User: The target is ribonuclease P from Clostridium, possibly just one domain of it. Its site is a mostly helical surface with adjoining loops, and the binder is an 89-residue minibinder.

Target sequence: MRTIYKNPKELGACLRDIVDLYRDDLMTYEKLSDKVIKIVDSNVERFFKNGDVEIKIANILEEDRIAIIKDILDKNN

Starting binder: DNNMTKEEKIERILELLPLAIKQAEKEKVYDLKNGAINVYKQIKSGTAESLKNALIAQKVAYLDAVDEVSEETKSIMFEILENAREFMQ

Folding the sequences together gives this model.
């Protein structure tokens, strides 16, 4: 089942909360990586604008969570 | 944040929980359903600590199932969890 979100705010909040579960040791890195990849791949046009993270999503995630997400996406390339 | 009081956030969560329970049952995501029932119970009769723990567990159950649920369920859970954030700290 695809993980489609209807707006950037919901997408950003979901990714923020998933990363925070990992940072709080409530989710393994492997599960974090799997969910991030599936969610971003299903929402590429909403997540990325002009080759970078869309501004509303970036404001929700902040730099440290974005770094974690980008590292995951780069390794899965 | 829309300047809602803690009481107003709890009331909004209480409005949304029956909808989340209905969607989780329909979509056969029983951990999400049972977690939502427990959140409701802790709001009514729990402590601040038991409510915090119930909300964290509900967040985990939702994010674990996020690729199994409909957009409507995700929208309901988004609103529940945004109102719930200060109670999980």
């Amino acid at each position: 089942m695809r993980t489609i979100y209807k707006n950037p705010k919901e997408l950003g909040a979901c990714l923020r909360d998933i990363v925070d579960l990992y940072r709080d040791d409530l989710m393994t890195y492997e599960k974090l990586s799997d969910k991030v990849i599936k969610i971003v791949d299903s929402n590429v046009e909403r997540f990325f604008k002009n080759g970078d993270v869309e501004i509303k999503i970036a404001n929700i995630l902040e730099e440290d969570r974005i770094a974690i997400i980008k590292d995951i996406l780069d390794k899965n390339n | 944040d829309n300047n809602m009081t803690k009481e107003e956030k709890i009331e909004r969560i209480l409005e949304l929980l029956p909808l989340a329970i209905k969607q989780a049952e329909k979509e056969k995501v029983y951990d999400l359903k049972n977690g939502a029932i427990n959140v409701y119970k802790q709001i009514k009769s729990g402590t601040a600590e038991s409510l915090k723990n119930a909300l964290i567990a509900q967040k985990v159950a939702y994010l674990d199932a996020v690729d199994e649920v409909s957009e409507e369920t995700k929208s309901i859970m988004f609103e529940i969890l945004e109102n719930a954030r200060e109670f999980m700290q």

How do they meet?

Reply: All structures and outcomes here are predictions, with no measured affinities behind them. On binder helix 3, Lys59, Val60 and Leu63 gather around target Leu21, while binder Asp64 and the loop residue Asp67 pair with target lysines. On binder helix 4, Lys74 lies against target Tyr5, Phe78 rests on the helix around target Ala13, and Glu82 and Arg85 form salt bridges with target Arg16 and Asp17, respectively. Each round edits the incumbent, the best binder so far.

User: Round 1 makes I56K and V66F. Ile56 grazes target Leu26, and loop residue Val66 brushes target Thr3, Tyr5, Cys14, Lys35 and Ile39. What happens?

Reply: The pair badly underperforms the start in silico, and no reliable pose emerges. A phenyl ring may crowd the loop's surroundings, though the new lysine could also be responsible.

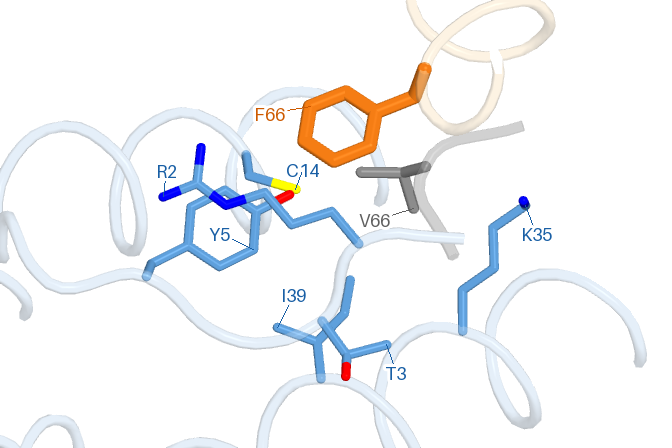
V66F is shown with the old side chain gray, the new one orange, and target residues including Tyr5, Cys14 and Ile39 blue. Only one of the repeated predictions is pictured each time, with dashes for its possible hydrogen bonds; some don't hold up in repeat predictions, and the text doesn't count them.

User: What about K59R with V66D? Lys59 leans on target Asp17 and Leu21, and Val66 has those same light contacts.

Reply: In silico, this underperforms by a wide margin. The binder cannot be placed with confidence. Burying a carboxylate near target Cys14 and Ile39 may be costly, but its effect is not isolated.

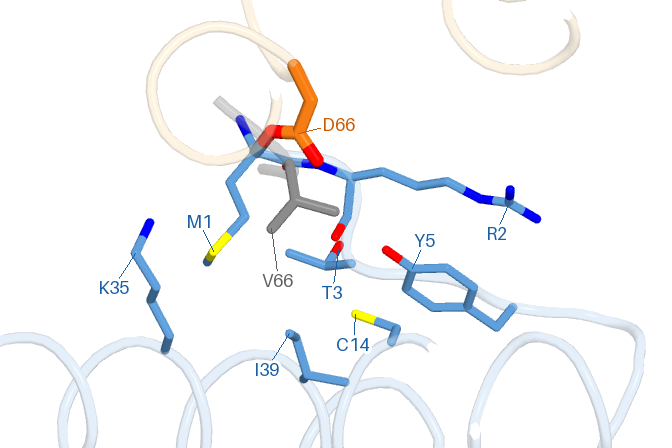
V66D appears among target Tyr5, Cys14, Lys35 and Ile39.

User: Round 3 puts E71R and E82D on helix 4. Glu71 skims target Ile4 and Lys6, while Glu82 pairs with target Arg16, close to target Asp17.

Reply: The variant underperforms in silico, with no dependable pose. Aspartate may be too short for the salt bridge, or arginine may repel target Lys6.

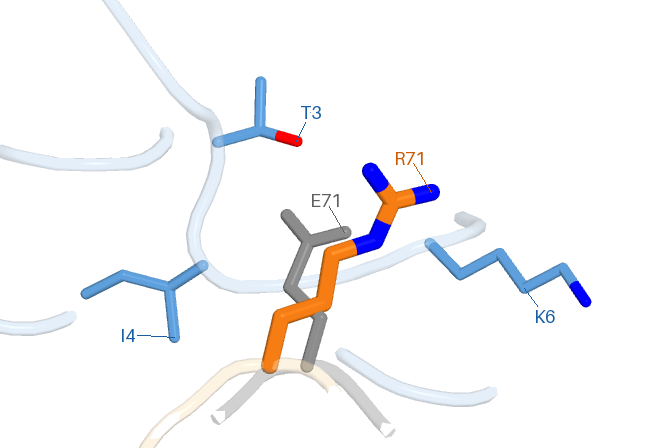
E71R is drawn with target Thr3, Ile4 and Lys6.

User: And T73V alone? Thr73, on helix 4, has no lasting contact with the target.

Reply: It outperforms the start in silico and becomes the incumbent. Val73 makes no lasting contact either, but binder Val60 now reaches target Leu26. Replacing a hydroxyl with a methyl may improve the binder's internal packing.

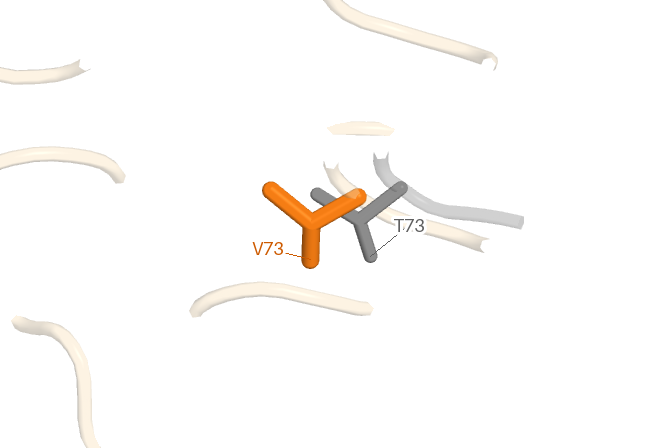
T73V is shown with no target residue near enough to draw.

User: Round 5 adds K74A to that design, where Lys74 lies against target Tyr5.

Reply: Alanine underperforms the incumbent in silico. It holds no steady contact, and two others lapse: binder Lys59 with target Asp17, and binder Phe78 with target Lys9. Lysine's long chain probably helps seat the helix against the tyrosine.

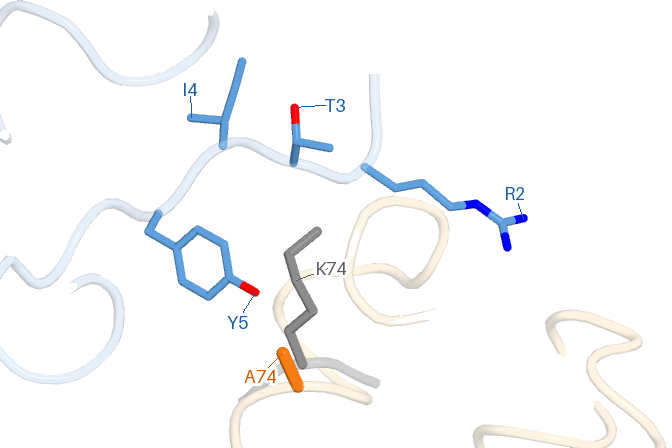
K74A is shown beside target Arg2 through Tyr5.

User: How does F78E fare? Phe78 rests on target Lys9, Glu10 and Ala13.

Reply: It underperforms in silico. Glu78 finds no stable partner, and the binder docks differently. The likely cause is trading a broad nonpolar ring for a negative charge near target Glu10.

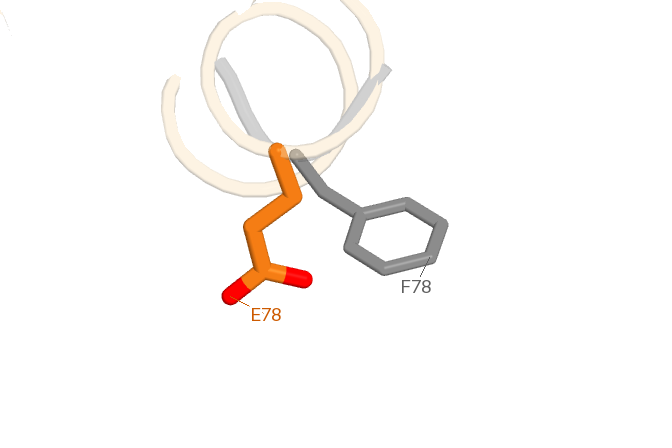
F78E is shown with the old binder overlaid on the new pose and no target residue close enough to draw.

User: Round 7 combines K59L and E71N. Lys59 contacts target Asp17 and Leu21, and Glu71 just reaches target Ile4.

Reply: Together they underperform heavily in silico, leaving the pose uncertain. Losing the positive charge near target Asp17 might matter, although either edit could be at fault.

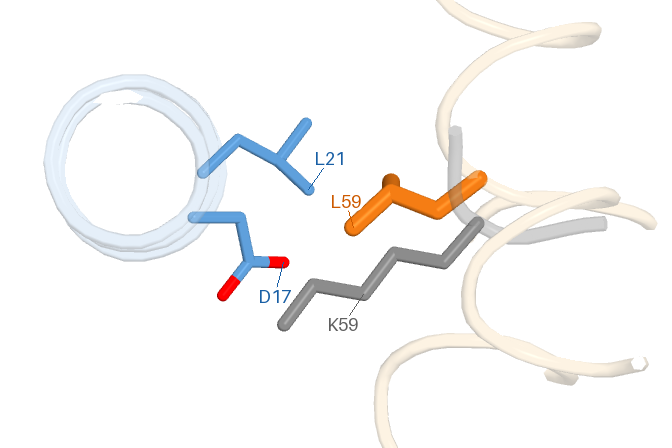
K59L appears with target Asp17 and Leu21.

User: What of N38Q with K74L? Asn38, on helix 2, has no regular target partner, and Lys74 meets target Tyr5.

Reply: This design underperforms in silico. No trustworthy pose is available to explain why, but branched leucine may be a poor substitute for a long, flexible, charged chain.

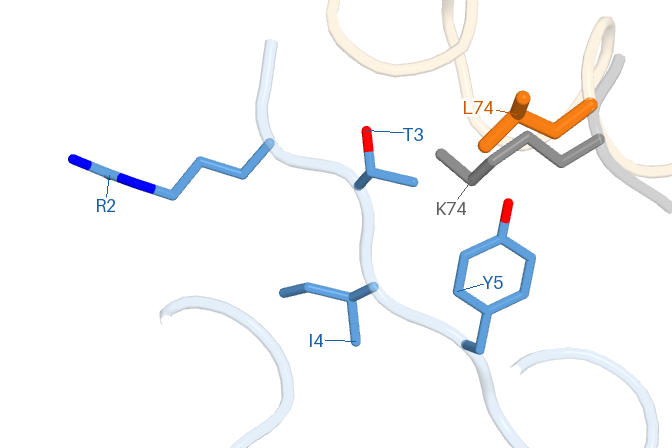
K74L is drawn next to target Arg2 through Tyr5.

User: Round 9 pairs K74A with N83D, both on helix 4. Lys74 touches target Tyr5, while Asn83 makes no persistent contact.

Reply: The combination underperforms in silico. Ala74 now touches target Arg2, and binder Val69 makes backbone hydrogen bonds with target Met1 and Arg2. These apparently do not compensate for the losses, which include binder Val60 leaving target Leu21 and binder Phe78 leaving target Lys9.

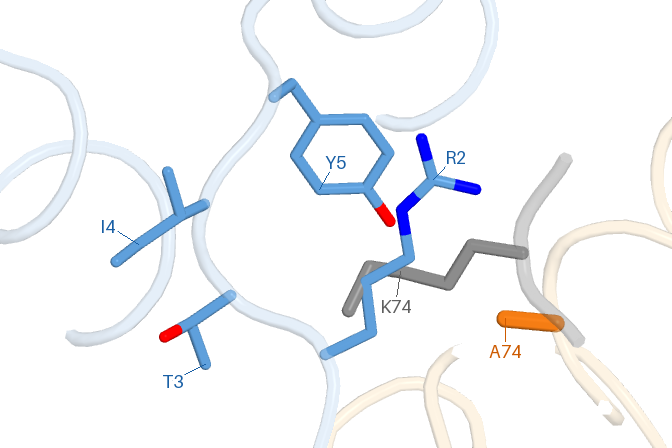
K74A is pictured with target Arg2, Thr3, Ile4 and Tyr5.

User: Next come L63F and E71D. Leu63 sits on target Asp17, Ile18 and Leu21, and Glu71 grazes target Ile4.

Reply: The result roughly ties in silico, so the incumbent stays. Phe63 keeps leucine's partners and adds target Cys14 and a backbone hydrogen bond to target Lys35, while Asp71 has no steady partner. Binder Arg85 gains packing on target Arg16, but binder Val60 and Phe78 lose target Leu21 and Lys9, respectively. Gains and losses may cancel.

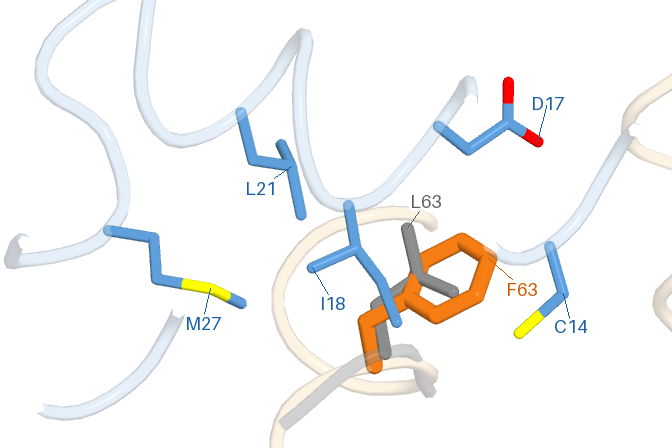
L63F is shown among target Cys14, Asp17, Ile18 and Leu21.

User: Round 11 makes L63E and R85H. Leu63 covers that same patch, and Arg85 pairs with target Asp17, near target Arg16.

Reply: In silico, the pair underperforms. The pose changes, with Glu63 hydrogen bonding to target Tyr5 and, backbone to backbone, target Arg2. His85 has no lasting contact. A charge probably suits the nonpolar patch poorly, and the lost salt bridge may contribute.

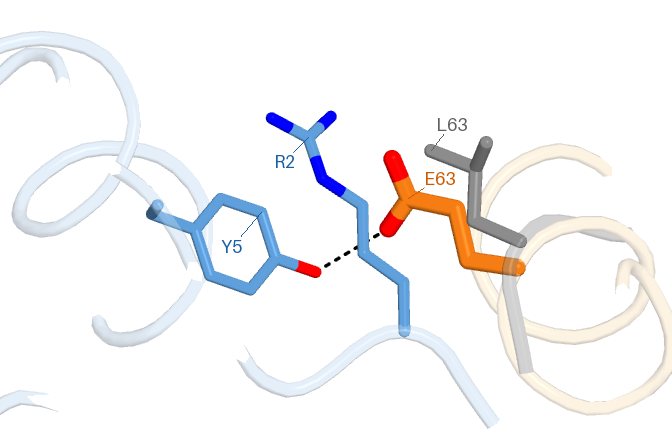
L63E is shown with target Arg2 and Tyr5, with the old binder overlaid on the new pose.

User: And Y62M with D67S? Tyr62, on helix 3, brushes target Tyr5. Asp67 forms a salt bridge with target Lys35, near target Asp34.

Reply: These underperform severely in silico and yield no convincing pose. Serine cannot keep the salt bridge, and the tyrosine may have supported the binder's fold, but the two effects cannot be separated.

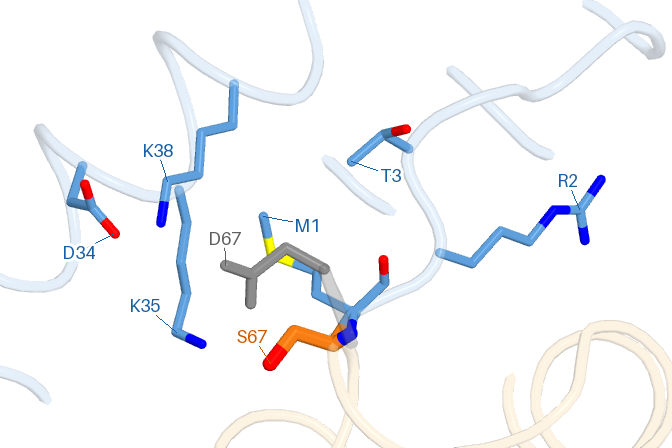
D67S appears with target Asp34, Lys35 and Lys38.

User: Round 13 tries V60L and R85K. Val60 contacts target Leu21 and Leu26, and Arg85 pairs with target Asp17.

Reply: Though chemically conservative, the pair greatly underperforms in silico. Its placement is unresolved. Valine's branching close to the backbone or arginine's broad charged tip may matter here.

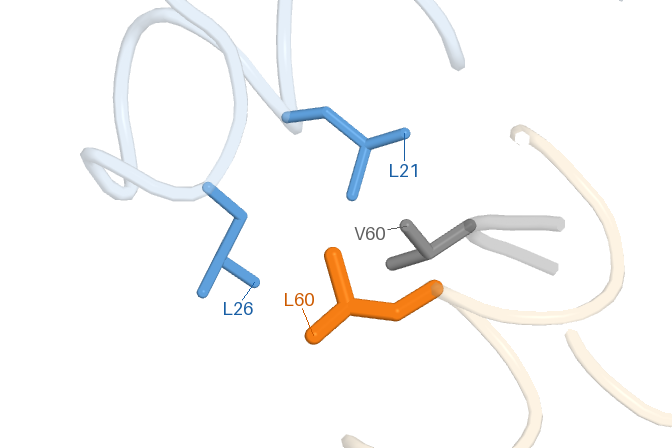
V60L is drawn beside target Leu21 and Leu26.

User: What about V60I with K74R? Val60 meets those same leucines, and Lys74 lies on target Tyr5.

Reply: This strongly outperforms the incumbent in silico, and both edits carry forward with T73V. Ile60 keeps valine's partners. Arg74 packs against target Thr3 and Tyr5 and hydrogen bonds to the backbone of target Ile4. Binder Val66 also settles on target Cys14, and binder Glu71 on target Lys6. Arginine plausibly grips this target loop better, though isoleucine may share the credit.

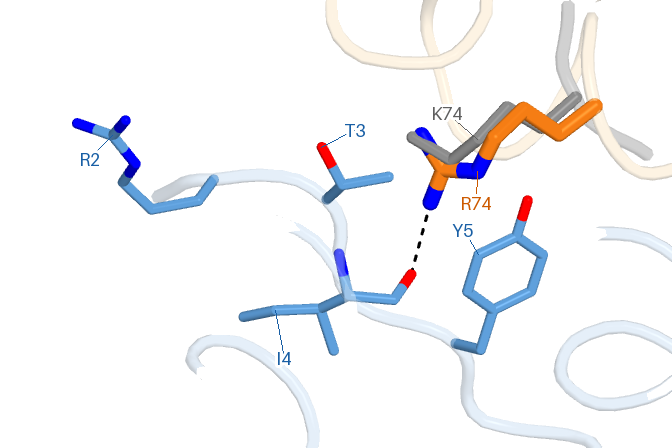
K74R is shown with target Thr3, Ile4 and Tyr5.

User: Round 15 makes Q58M and I60V on helix 3. Gln58 has no steady target contact, and Ile60 touches target Leu21 and Leu26.

Reply: It outperforms in silico and takes over as incumbent. Val60 retains both leucines and Met58 gains no regular partner, so the contacts do not explain the improvement. Isoleucine is evidently dispensable, at least alongside Met58.

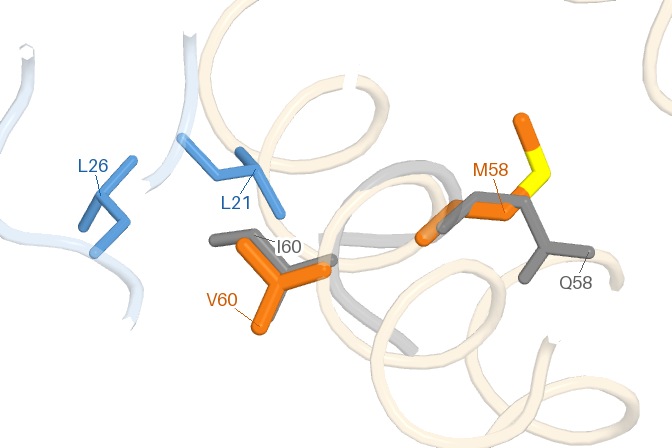
I60V and Q58M appear with target Leu21 and Leu26.

User: Now consider D67I with R74H. Asp67 pairs with target Lys35 and Lys38, near target Asp34, and Arg74 engages target Thr3, Ile4 and Tyr5.

Reply: The design underperforms sharply in silico. Ile67 lies against target Met1, Lys35, Lys38 and Ile39, and His74 packs and hydrogen bonds with target Tyr5. Despite some new packing elsewhere, binder Lys59 loses target Asp17 and Leu21, and binder Val60 loses target Leu26. The new contacts seem a poor exchange for the salt bridges and arginine's reach.

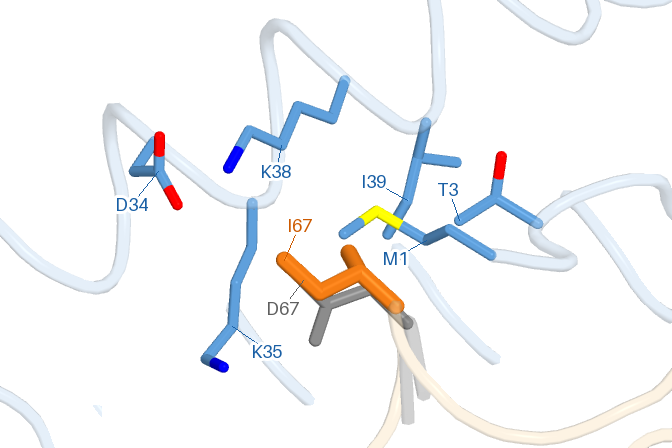
D67I is drawn among target Met1, Lys35, Lys38 and Ile39.

User: Round 17 is E71Y alone. Glu71 only skims target Ile4 and Lys6.

Reply: It comes out about level in silico and is not kept. Tyr71 lies against target Tyr5, Lys6 and Glu10, hydrogen bonding to the last. The cost of burying polar groups may offset the added contact.

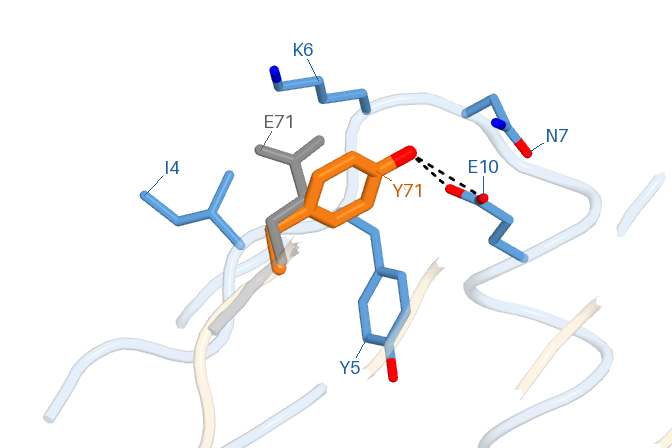
E71Y is shown near target Tyr5, Lys6 and Glu10.

User: How about D67I with R74A? Asp67 pairs with target Lys35 and Lys38, and Arg74 holds target Thr3 through Tyr5.

Reply: That pairing underperforms in silico. Ile67 contacts target Thr3, Lys35, Lys38 and Ile39 and makes a backbone hydrogen bond with target Arg2. Ala74 scarcely reaches target Tyr5, and binder Val66 loses target Cys14. Removing either charged side chain could be responsible. The setback is milder than with histidine, so contact with target Tyr5 alone seems insufficient.

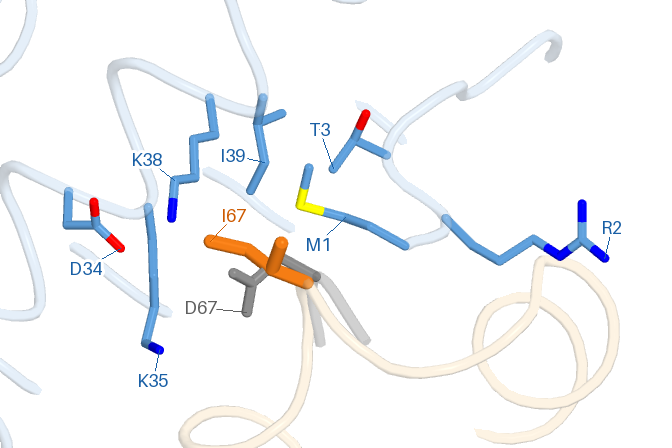
D67I appears with target Arg2, Thr3, Lys35, Lys38 and Ile39.

User: Which design is best overall?

Reply: The round 15 design, which carries Q58M, T73V and K74R, with position 60 back to valine. It far outperforms the start in silico, and its interface is predicted with confidence.

Final binder: DNNMTKEEKIERILELLPLAIKQAEKEKVYDLKNGAINVYKQIKSGTAESLKNALIAMKVAYLDAVDEVSEEVRSIMFEILENAREFMQ

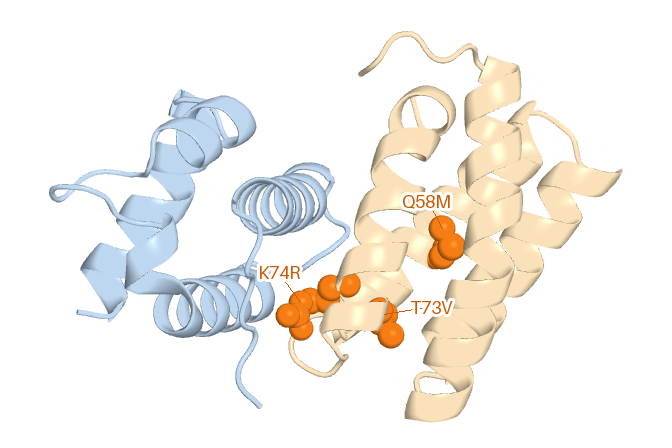
The whole final complex shows the target in pale blue, the binder in pale orange, and side chains that differ from the start as orange spheres.

User: What does this target want from a binder?

Reply: The predictions favor a nonpolar center bordered by matched charges. Binder position 60 suits valine or isoleucine against target Leu21 and Leu26, position 63 suits leucine or phenylalanine over target Ile18 and Leu21, and position 78 suits phenylalanine by target Ala13. At binder position 74, they favor a long, positive side chain along target Thr3 to Tyr5, with arginine in the best designs. Away from the interface, they prefer valine to threonine at binder position 73.

Around the rim, the favored design keeps binder Lys59 and Arg85 by target Asp17, binder Glu82 by target Arg16, binder Ser75 by target Glu10, and binder Asp67 by target Lys35 and Lys38, though none is tested alone.

The predictions argue against trimming binder position 74 to alanine or putting an acid at 78. Less certainly, since those edits come in pairs, they disfavor an acid at 63, bulk or charge at 66, and loss of the rim's salt bridges. Extra contacts alone, as with tyrosine at 71, need not improve predicted binding.